Scientist: The target is the DNA polymerase III delta subunit from Paracoccaceae, possibly just one domain of it: MTLSHPGLATLRRPGLLMQAARHGLAHYRRARLLPRLLGGETRPERALPRLIEAEARLEETRLRGDAAYSIPAHVEMLVALLAEARLAAGRPVG

The starting binder is a nanobody: EVQLVESGGGLVQTGDSLRLSCAASGSDISEYLSAWFRQAPGKQRELVARVDGGGRTNYADFAKVRFTISRDTAKQTVYLQMSSLRPEDTAVYYCAVVTDYDLYWGQGTQVTVSS

Predicted starting complex, target first:
């Protein structure tokens, strides 16, 4: 049984979720994934804030135990988020 | 790892200014994206402003004129200077940092603007 402060639980994603996202970075295909996640938006300066907003919404559904919450969908969002942050900074993905 | 602590929120009146601070500890955040988001009751969290590792800034439309994001790398602190505050700016303000490997959020600081 995991004992955690409510604030700490909301500040961090589960470690296994983040590990899955990090592994997915090597296979990130921007042209395939990003338009699906954002409904067509792919410009880097607009994509990243929307990914952060969308990821935050997914996390809220995870914490509420929403029946529609999908671990694979959350992993994909985190992969795109981490990858786009690296690309915006001029750093390699993978 | 990074820990983020927001401060500087409070109750103010319309027209006032506030400066929010987001202190980062753990790892150096200078090369990474830092951002401020806000969430009003019943609304979705929304971008206010962001600054990337190169110092390039971007603002939501509502924030372009009245808010300024900045970063002090020596102090590892991200600031949001807010001026001409209005009741619609009432929200919890969250700091976020996206590194190469992780996404970090602070617990938020409440800003309440009374008329």
């Amino acid at each position: 049984m995991t004992l955690s402060h409510p604030g700490l639980a909301t500040l961090r994603r589960p470690g296994l979720l983040m590990q899955a996202a990090r592994h997915g970075l090597a296979h990130y295909r921007r042209a395939r994934l990003l338009p699906r996640l954002l409904g067509g938006e792919t410009r880097p300066e607009r994509a990243l804030p929307r990914l952060i907003e969308a990821e935050a919404r997914l996390e809220e559904t995870r914490l509420r135990g929403d029946a529609a919450y999908s671990i694979p969908a959350h992993v994909e969002m985190l992969v795109a988020l981490l990858a786009e942050a690296r690309l915006a900074a001029g750093r390699p993905v993978g | 790892e990074v820990q983020l602590v927001e401060s500087g929120g409070g109750l103010v009146q319309t027209g006032d200014s506030l400066r929010l601070s987001c202190a980062a500890s753990g790892s150096d955040i200078s090369e990474y994206l830092s951002a401020w988001f806000r969430q009003a009751p019943g609304k979705q969290r929304e971008l206010v402003a962001r600054v990337d590792g190169g110092g390039r800034t971007n603002y939501a439309d509502f924030a372009k004129v009245r808010f300024t994001i900045s970063r002090d790398t020596a102090k590892q602190t991200v600031y949001l200077q807010m001026s001409s505050l209005r009741p619609e700016d009432t929200a919890v303000y969250y700091c976020a940092v996206v590194t190469d490997y992780d996404l970090y959020w602070g617990q938020g600081t409440q800003v309440t603007v009374s008329s």

How does it sit on the target?

Colleague: Every structure and outcome here is computed, and none is measured. Numbering runs sequentially along each chain rather than by an antibody scheme.

The nanobody meets a mostly helical surface rich in arginine. In CDR3, its Val98 rests on target Leu81 and Ala85, its Asp100 pairs with target Arg86 and Arg91, and its Tyr101 and Asp102 engage target Arg22. In CDR1, its Leu33 touches target Leu48. The framework joins in, with Phe37 and Trp105 against target Ile52, and Gln39 and Gln44 hydrogen-bonded to target Glu60 and Arg57, respectively.

Scientist: In the first round, should histidine in place of the binder's Asn58 be avoided?

Colleague: Not necessarily; it's predicted to be neutral. This CDR2 position only grazes target Glu45 with either side chain. Binder Arg45 picks up a contact with target Ala56, to no evident benefit, so the starting design remains the incumbent.

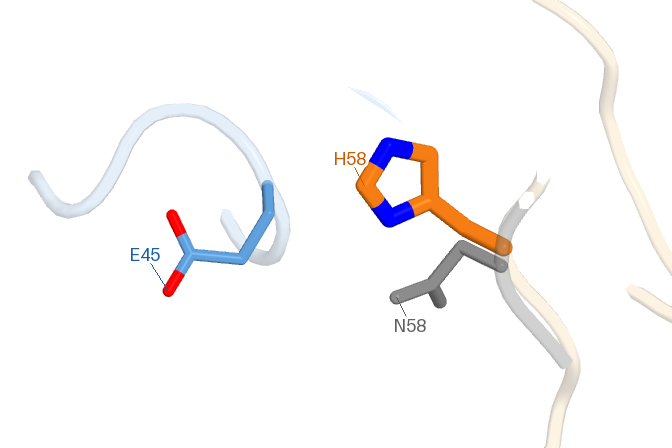
Histidine in place of Asn58 near target Glu45, with the old side chain gray, the new one orange and target residues blue. Only one of the repeated predictions is pictured each time, with dashes for its possible hydrogen bonds; the text counts only contacts that most of the models share.

Scientist: If the binder carried aspartate in place of Tyr101, would binding get stronger?

Colleague: Yes, it's predicted to get stronger. The CDR3 tyrosine lies against target Arg22. Aspartate gives up that packing, keeps the backbone hydrogen bond to Arg22 and adds a salt bridge to target Arg86. Binder Glu31 also trades its backbone hydrogen bond to target Arg91 for a salt bridge. Negative charge probably suits this cluster of arginines, and the mutation is carried forward.

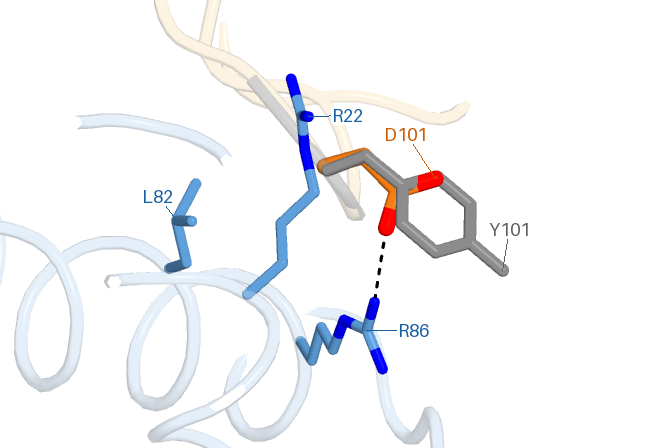
Aspartate in place of Tyr101, with target Arg22, Leu82 and Arg86.

Scientist: Does asparagine in place of Val98 tend to improve or spoil binding?

Colleague: It spoils predicted binding badly. In the incumbent, this CDR3 valine nestles against target Ile52, Leu81 and Ala85, whereas the variant has no reliable placement. A polar amide would presumably shed water there without finding hydrogen-bond partners.

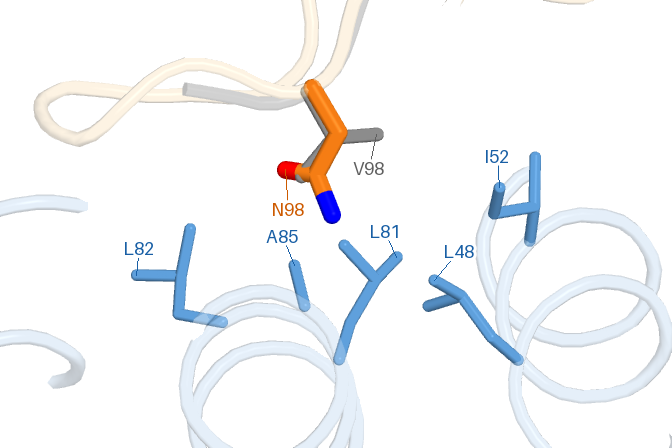
Asparagine in place of Val98, overlaid on the incumbent's pose beside target Ile52, Leu81 and Ala85.

Scientist: Does tryptophan in place of Asp100 help or hurt?

Colleague: Neither, by prediction. Tryptophan keeps this CDR3 position's backbone hydrogen bond and packing with target Arg86, and spreads over target Ala89 and Arg91. However, the salt bridges from binder Asp100 and Glu31 to Arg91 both go. Broader packing may offset the lost charge pairs. The incumbent keeps aspartate.

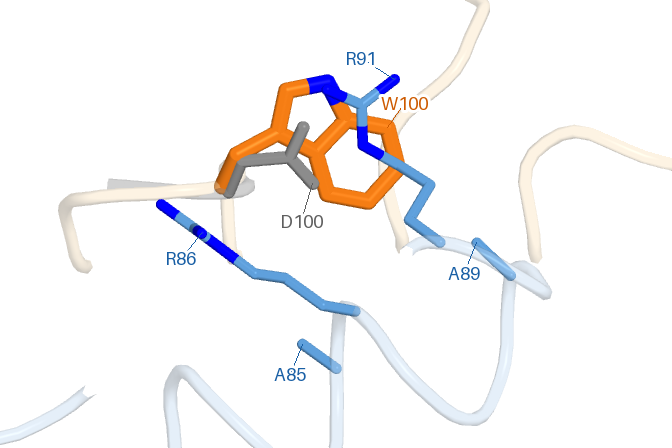
Tryptophan in place of Asp100, with target Arg86, Ala89 and Arg91.

Scientist: Should threonine in place of Tyr104 be avoided?

Colleague: Yes, predicted binding drops. This CDR3 tyrosine leans on target Arg12, while threonine only brushes that arginine and target Leu11. It seems too short to replace the surface the ring provides.

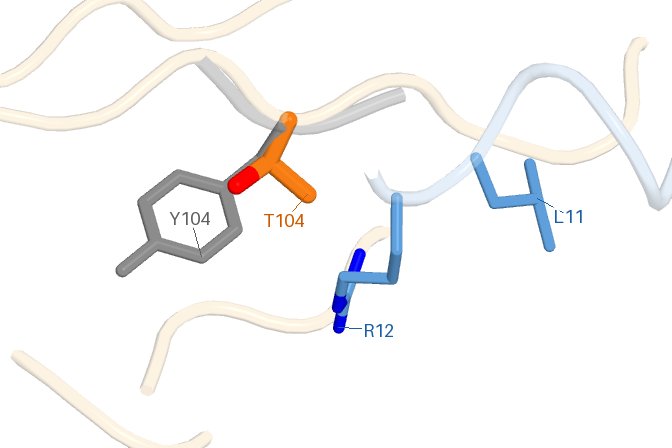
Threonine in place of Tyr104, with target Leu11 and Arg12.

Scientist: With arginine in place of Tyr104, would binding get stronger?

Colleague: No, it's expected to weaken instead. Arginine has reach, but it puts a positive charge near target Arg12, where the ring otherwise packs. Repulsion probably compounds the loss of that contact.

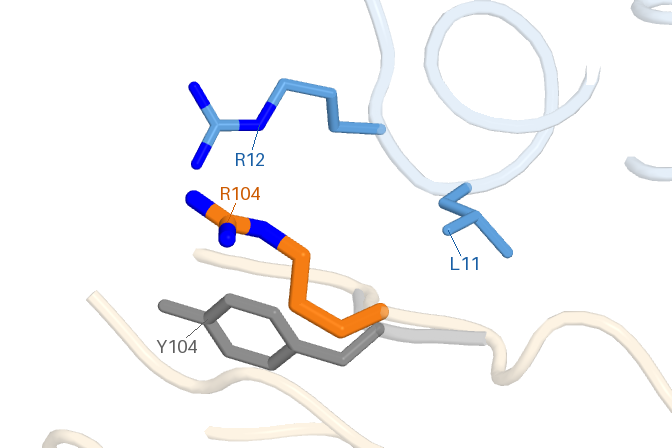
Arginine in place of Tyr104, with target Leu11 and Arg12.

Scientist: Tell me whether tryptophan in place of Tyr104 improves or spoils binding.

Colleague: It seems to do neither in the predictions. Tryptophan lies against target Arg12 just as tyrosine does. Alongside threonine and arginine, that suggests the position needs an aromatic face, a common partner for arginine. Tyrosine stays.

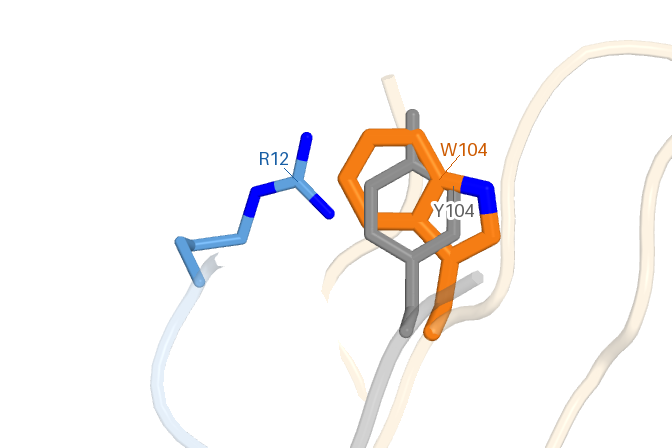
Tryptophan in place of Tyr104, with target Arg12.

Scientist: Does methionine in place of Val98 help or hurt?

Colleague: It hurts predicted binding severely. Valine's fit against target Ile52, Leu81 and Ala85 gives way to a complex with no dependable arrangement. Methionine is nonpolar too, but longer and more flexible, so shape apparently matters along with hydrophobicity.

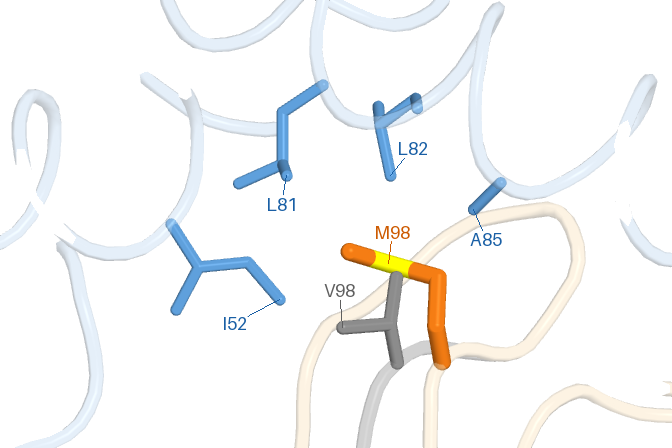
Methionine in place of Val98, with target Ile52, Leu81 and Ala85.

Scientist: Should phenylalanine in place of Asp101 be avoided?

Colleague: Yes, modelled binding drops. Phenylalanine keeps the backbone hydrogen bond to target Arg22 and packs there like the original tyrosine, but loses the salt bridge to target Arg86. Both rings fare worse than aspartate, which points to its charge as the useful feature.

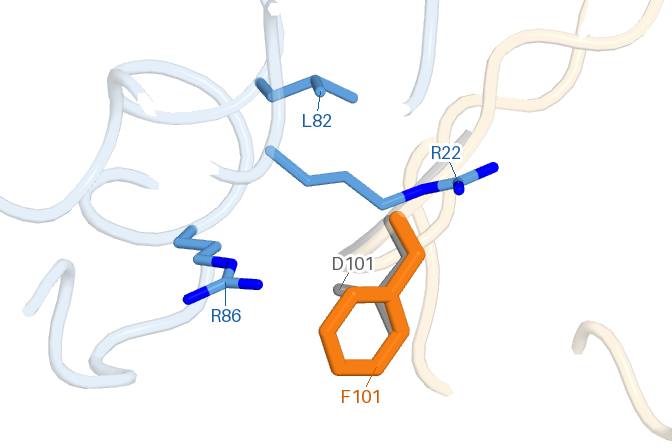
Phenylalanine in place of Asp101, with target Arg22, Leu82 and Arg86.

Scientist: If the binder carried aspartate in place of Leu103, would it bind more strongly?

Colleague: No, it's predicted to weaken sharply. This CDR3 leucine makes only glancing contact with target Arg12, Arg13, Met18, Glu55 and Leu81, yet the variant cannot be placed with confidence. Burying a charge near Glu55 could be costly, or leucine may support the loop's shape. Such light contacts don't settle it.

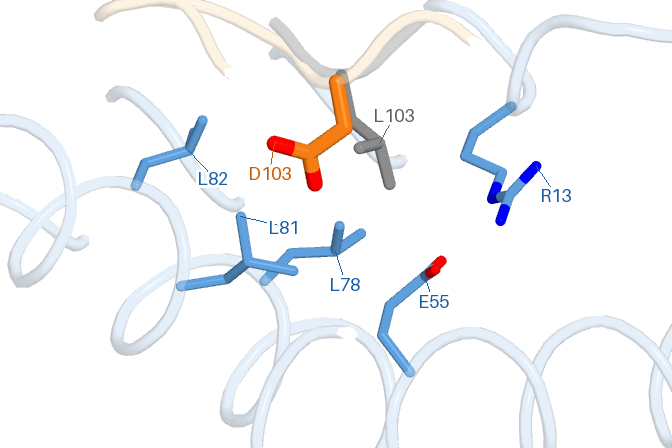
Aspartate in place of Leu103, overlaid on the incumbent's pose beside target Arg13, Glu55 and Leu81.

Scientist: Is glutamine in place of Asp100 likely to improve or spoil binding?

Colleague: It's predicted to spoil it. Glutamine preserves the contacts with target Arg86 and lies against target Arg91, but the salt bridge to Arg91 becomes a hydrogen bond. It loses the charge, as tryptophan does, perhaps without enough added surface to compensate.

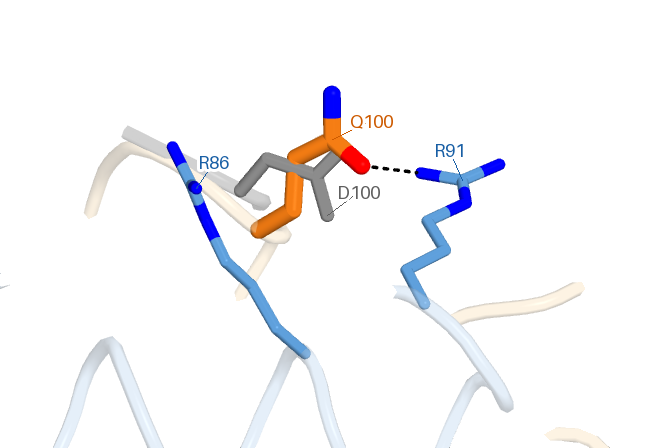
Glutamine in place of Asp100, with target Arg86 and Arg91.

Scientist: Does tyrosine in place of Val98 help or hurt?

Colleague: It hurts greatly in the prediction, and no trustworthy binding mode emerges. The space valine occupies against target Ile52, Leu81 and Ala85 is probably too tight for a large ring.

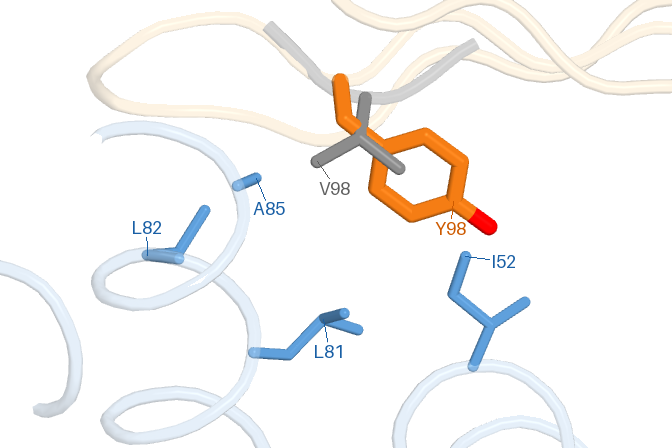
Tyrosine in place of Val98, with target Ile52, Leu81 and Ala85.

Scientist: Should arginine in place of Tyr32 be avoided?

Colleague: Yes, computed binding falls steeply. In the incumbent, this CDR1 tyrosine just skims target Arg91. Arginine finds no lasting contact, and binder Val98 loses its packing against target Ile52. Extra positive charge near Arg91, or loss of the ring's support, might shift the loops, though the direct contact hardly explains so large a drop.

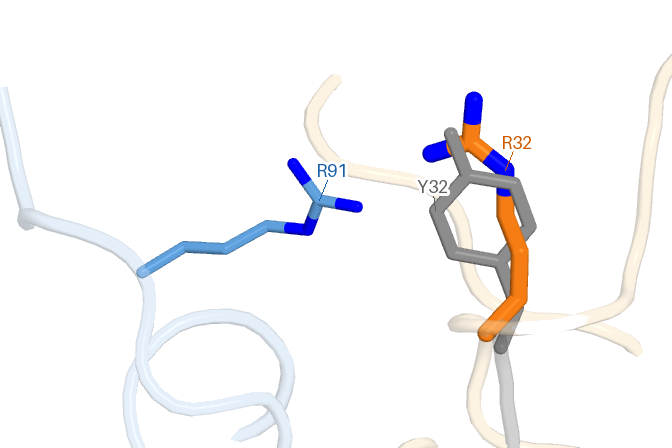
Arginine in place of Tyr32, with target Arg91.

Scientist: Would glutamate in place of Asp100 make binding stronger?

Colleague: No, it's expected to weaken instead. Glutamate retains the backbone hydrogen bond and packing with target Arg86 and the salt bridge to target Arg91, and adds packing against the latter. The contacts don't account for the loss, although the longer side chain may cost more to hold in position.

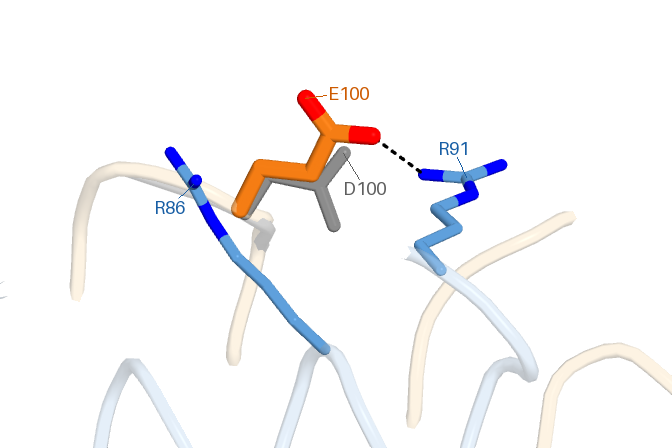
Glutamate in place of Asp100, with target Arg86 and Arg91.

Scientist: I'd like to know whether histidine in place of Leu103 improves or spoils binding.

Colleague: It spoils predicted binding by a wide margin. Leucine's light contacts around target Arg13, Glu55 and Leu81 give way to an uncertain placement of the whole binder. Histidine is mostly uncharged, so negative charge alone cannot explain this position's sensitivity. Losing leucine's nonpolar shape is a likelier common cause.

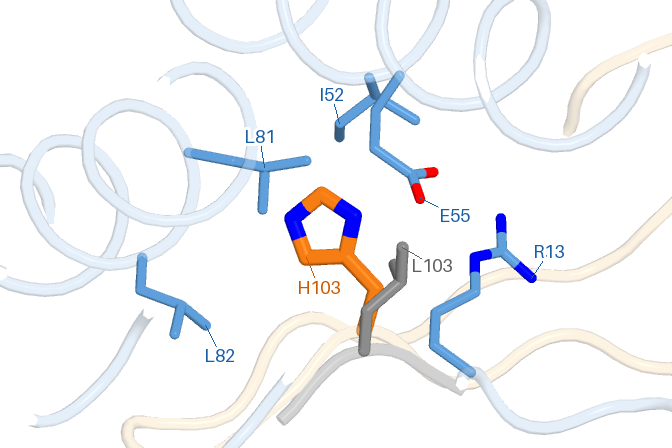
Histidine in place of Leu103, overlaid on the incumbent's pose beside target Arg13, Glu55 and Leu81.

Scientist: Does tyrosine in place of Leu33 help or hurt?

Colleague: It helps predicted binding. The CDR1 leucine touches target Leu48, while tyrosine reaches both Leu48 and target Ile52. Binder Val98 gives up its contact with Ile52, and binder Arg50 its contact with target Pro49, but the ring's wider coverage of this nonpolar patch seems to outweigh that. Tyr33 joins Asp101 in the incumbent.

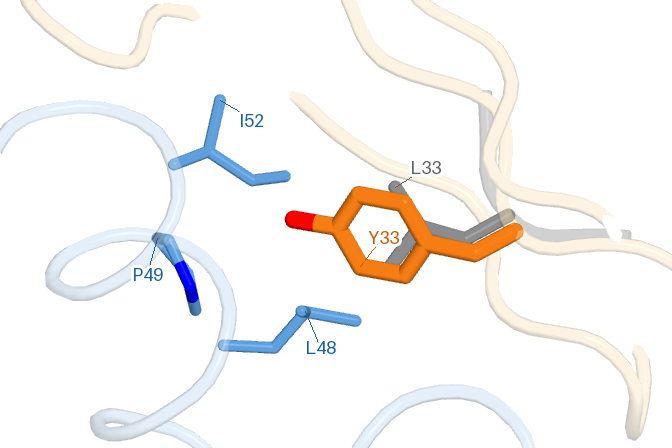
Tyrosine in place of Leu33, with target Leu48, Pro49 and Ile52.

Scientist: On that incumbent, should serine in place of Val98 be avoided?

Colleague: Yes, predicted binding drops a long way. Valine still rests on target Leu81 and Ala85, and the serine variant has no convincing docked arrangement. Excess bulk can't be the trouble in this round. Serine is probably too small and polar to cover the patch.

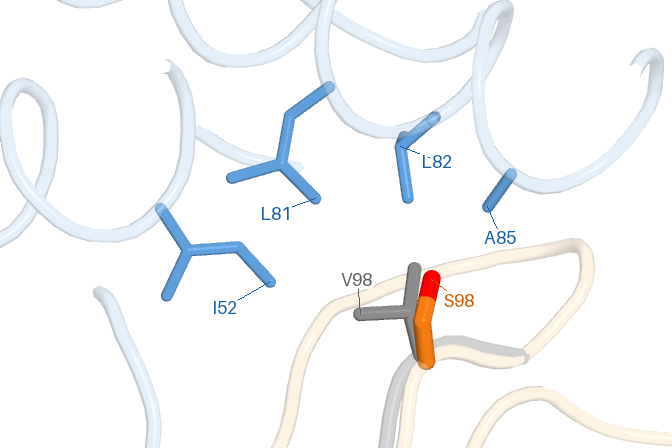
Serine in place of Val98, overlaid on the incumbent's pose beside target Ile52, Leu81 and Ala85.

Scientist: If the binder carried serine in place of Leu103, would binding get stronger?

Colleague: No, it's predicted to be far weaker. Leucine lightly borders a stretch that includes target Leu11, Met18, Leu81 and Leu82, and with serine the binder's position is unresolved. As with aspartate and histidine, I infer that nonpolar bulk is needed to fill space or brace CDR3.

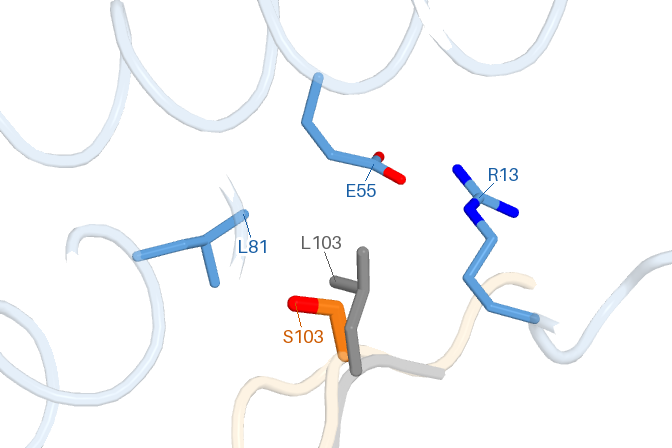
Serine in place of Leu103, overlaid on the incumbent's pose beside target Arg13, Glu55 and Leu81.

Scientist: Does glycine in place of Glu31 tend to improve or spoil binding?

Colleague: It seems to do neither, as modelled. In the current incumbent, this CDR1 residue hydrogen-bonds to target Arg91 through its backbone. Glycine does the same, which may be why the side chain is dispensable. The mutation isn't carried forward.

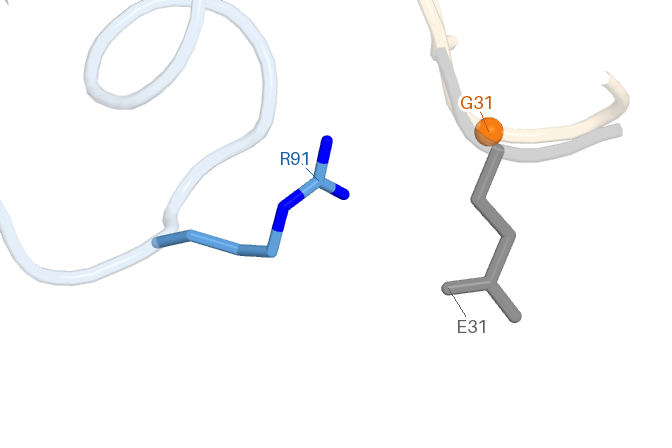
Glycine in place of Glu31, with target Arg91.

Scientist: Which design comes out best overall?

Colleague: The one with tyrosine in place of Leu33 and aspartate in place of Tyr101: EVQLVESGGGLVQTGDSLRLSCAASGSDISEYYSAWFRQAPGKQRELVARVDGGGRTNYADFAKVRFTISRDTAKQTVYLQMSSLRPEDTAVYYCAVVTDDDLYWGQGTQVTVSS

Its predicted binding is far better than the starting design's, though confidence in the modelled interface is only moderate.

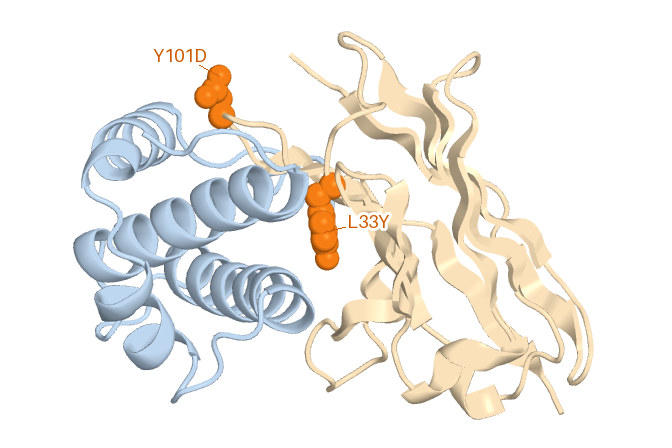
The whole final complex, with the target pale blue, the binder pale orange, and binder Tyr33 and Asp101 as orange spheres.

Scientist: So what does this target want from a binder?

Colleague: The predictions favor close nonpolar packing bordered by acidic residues. On the binder, that means a compact valine at 98 against target Leu81 and Ala85, and tyrosine at 33 over target Leu48 and Ile52, with framework Phe37 and Trp105 also covering Ile52. Binder Asp100 and Asp101 pair with target Arg91 and Arg86, respectively, although tryptophan serves about as well at 100. Binder Asp102, which no round varies, pairs with target Arg12 and Arg22, and an aromatic ring at binder position 104 suits Arg12.

They also favor keeping binder Leu103 and Tyr32, which matter more than their modest contacts suggest, while positions 31 and 58 tolerate the mutations tried. They disfavor polar or larger residues at 98, polar residues at 103, glutamine or glutamate at 100, aromatic rings at 101, and arginine at 32 or 104, beside the target's own arginines.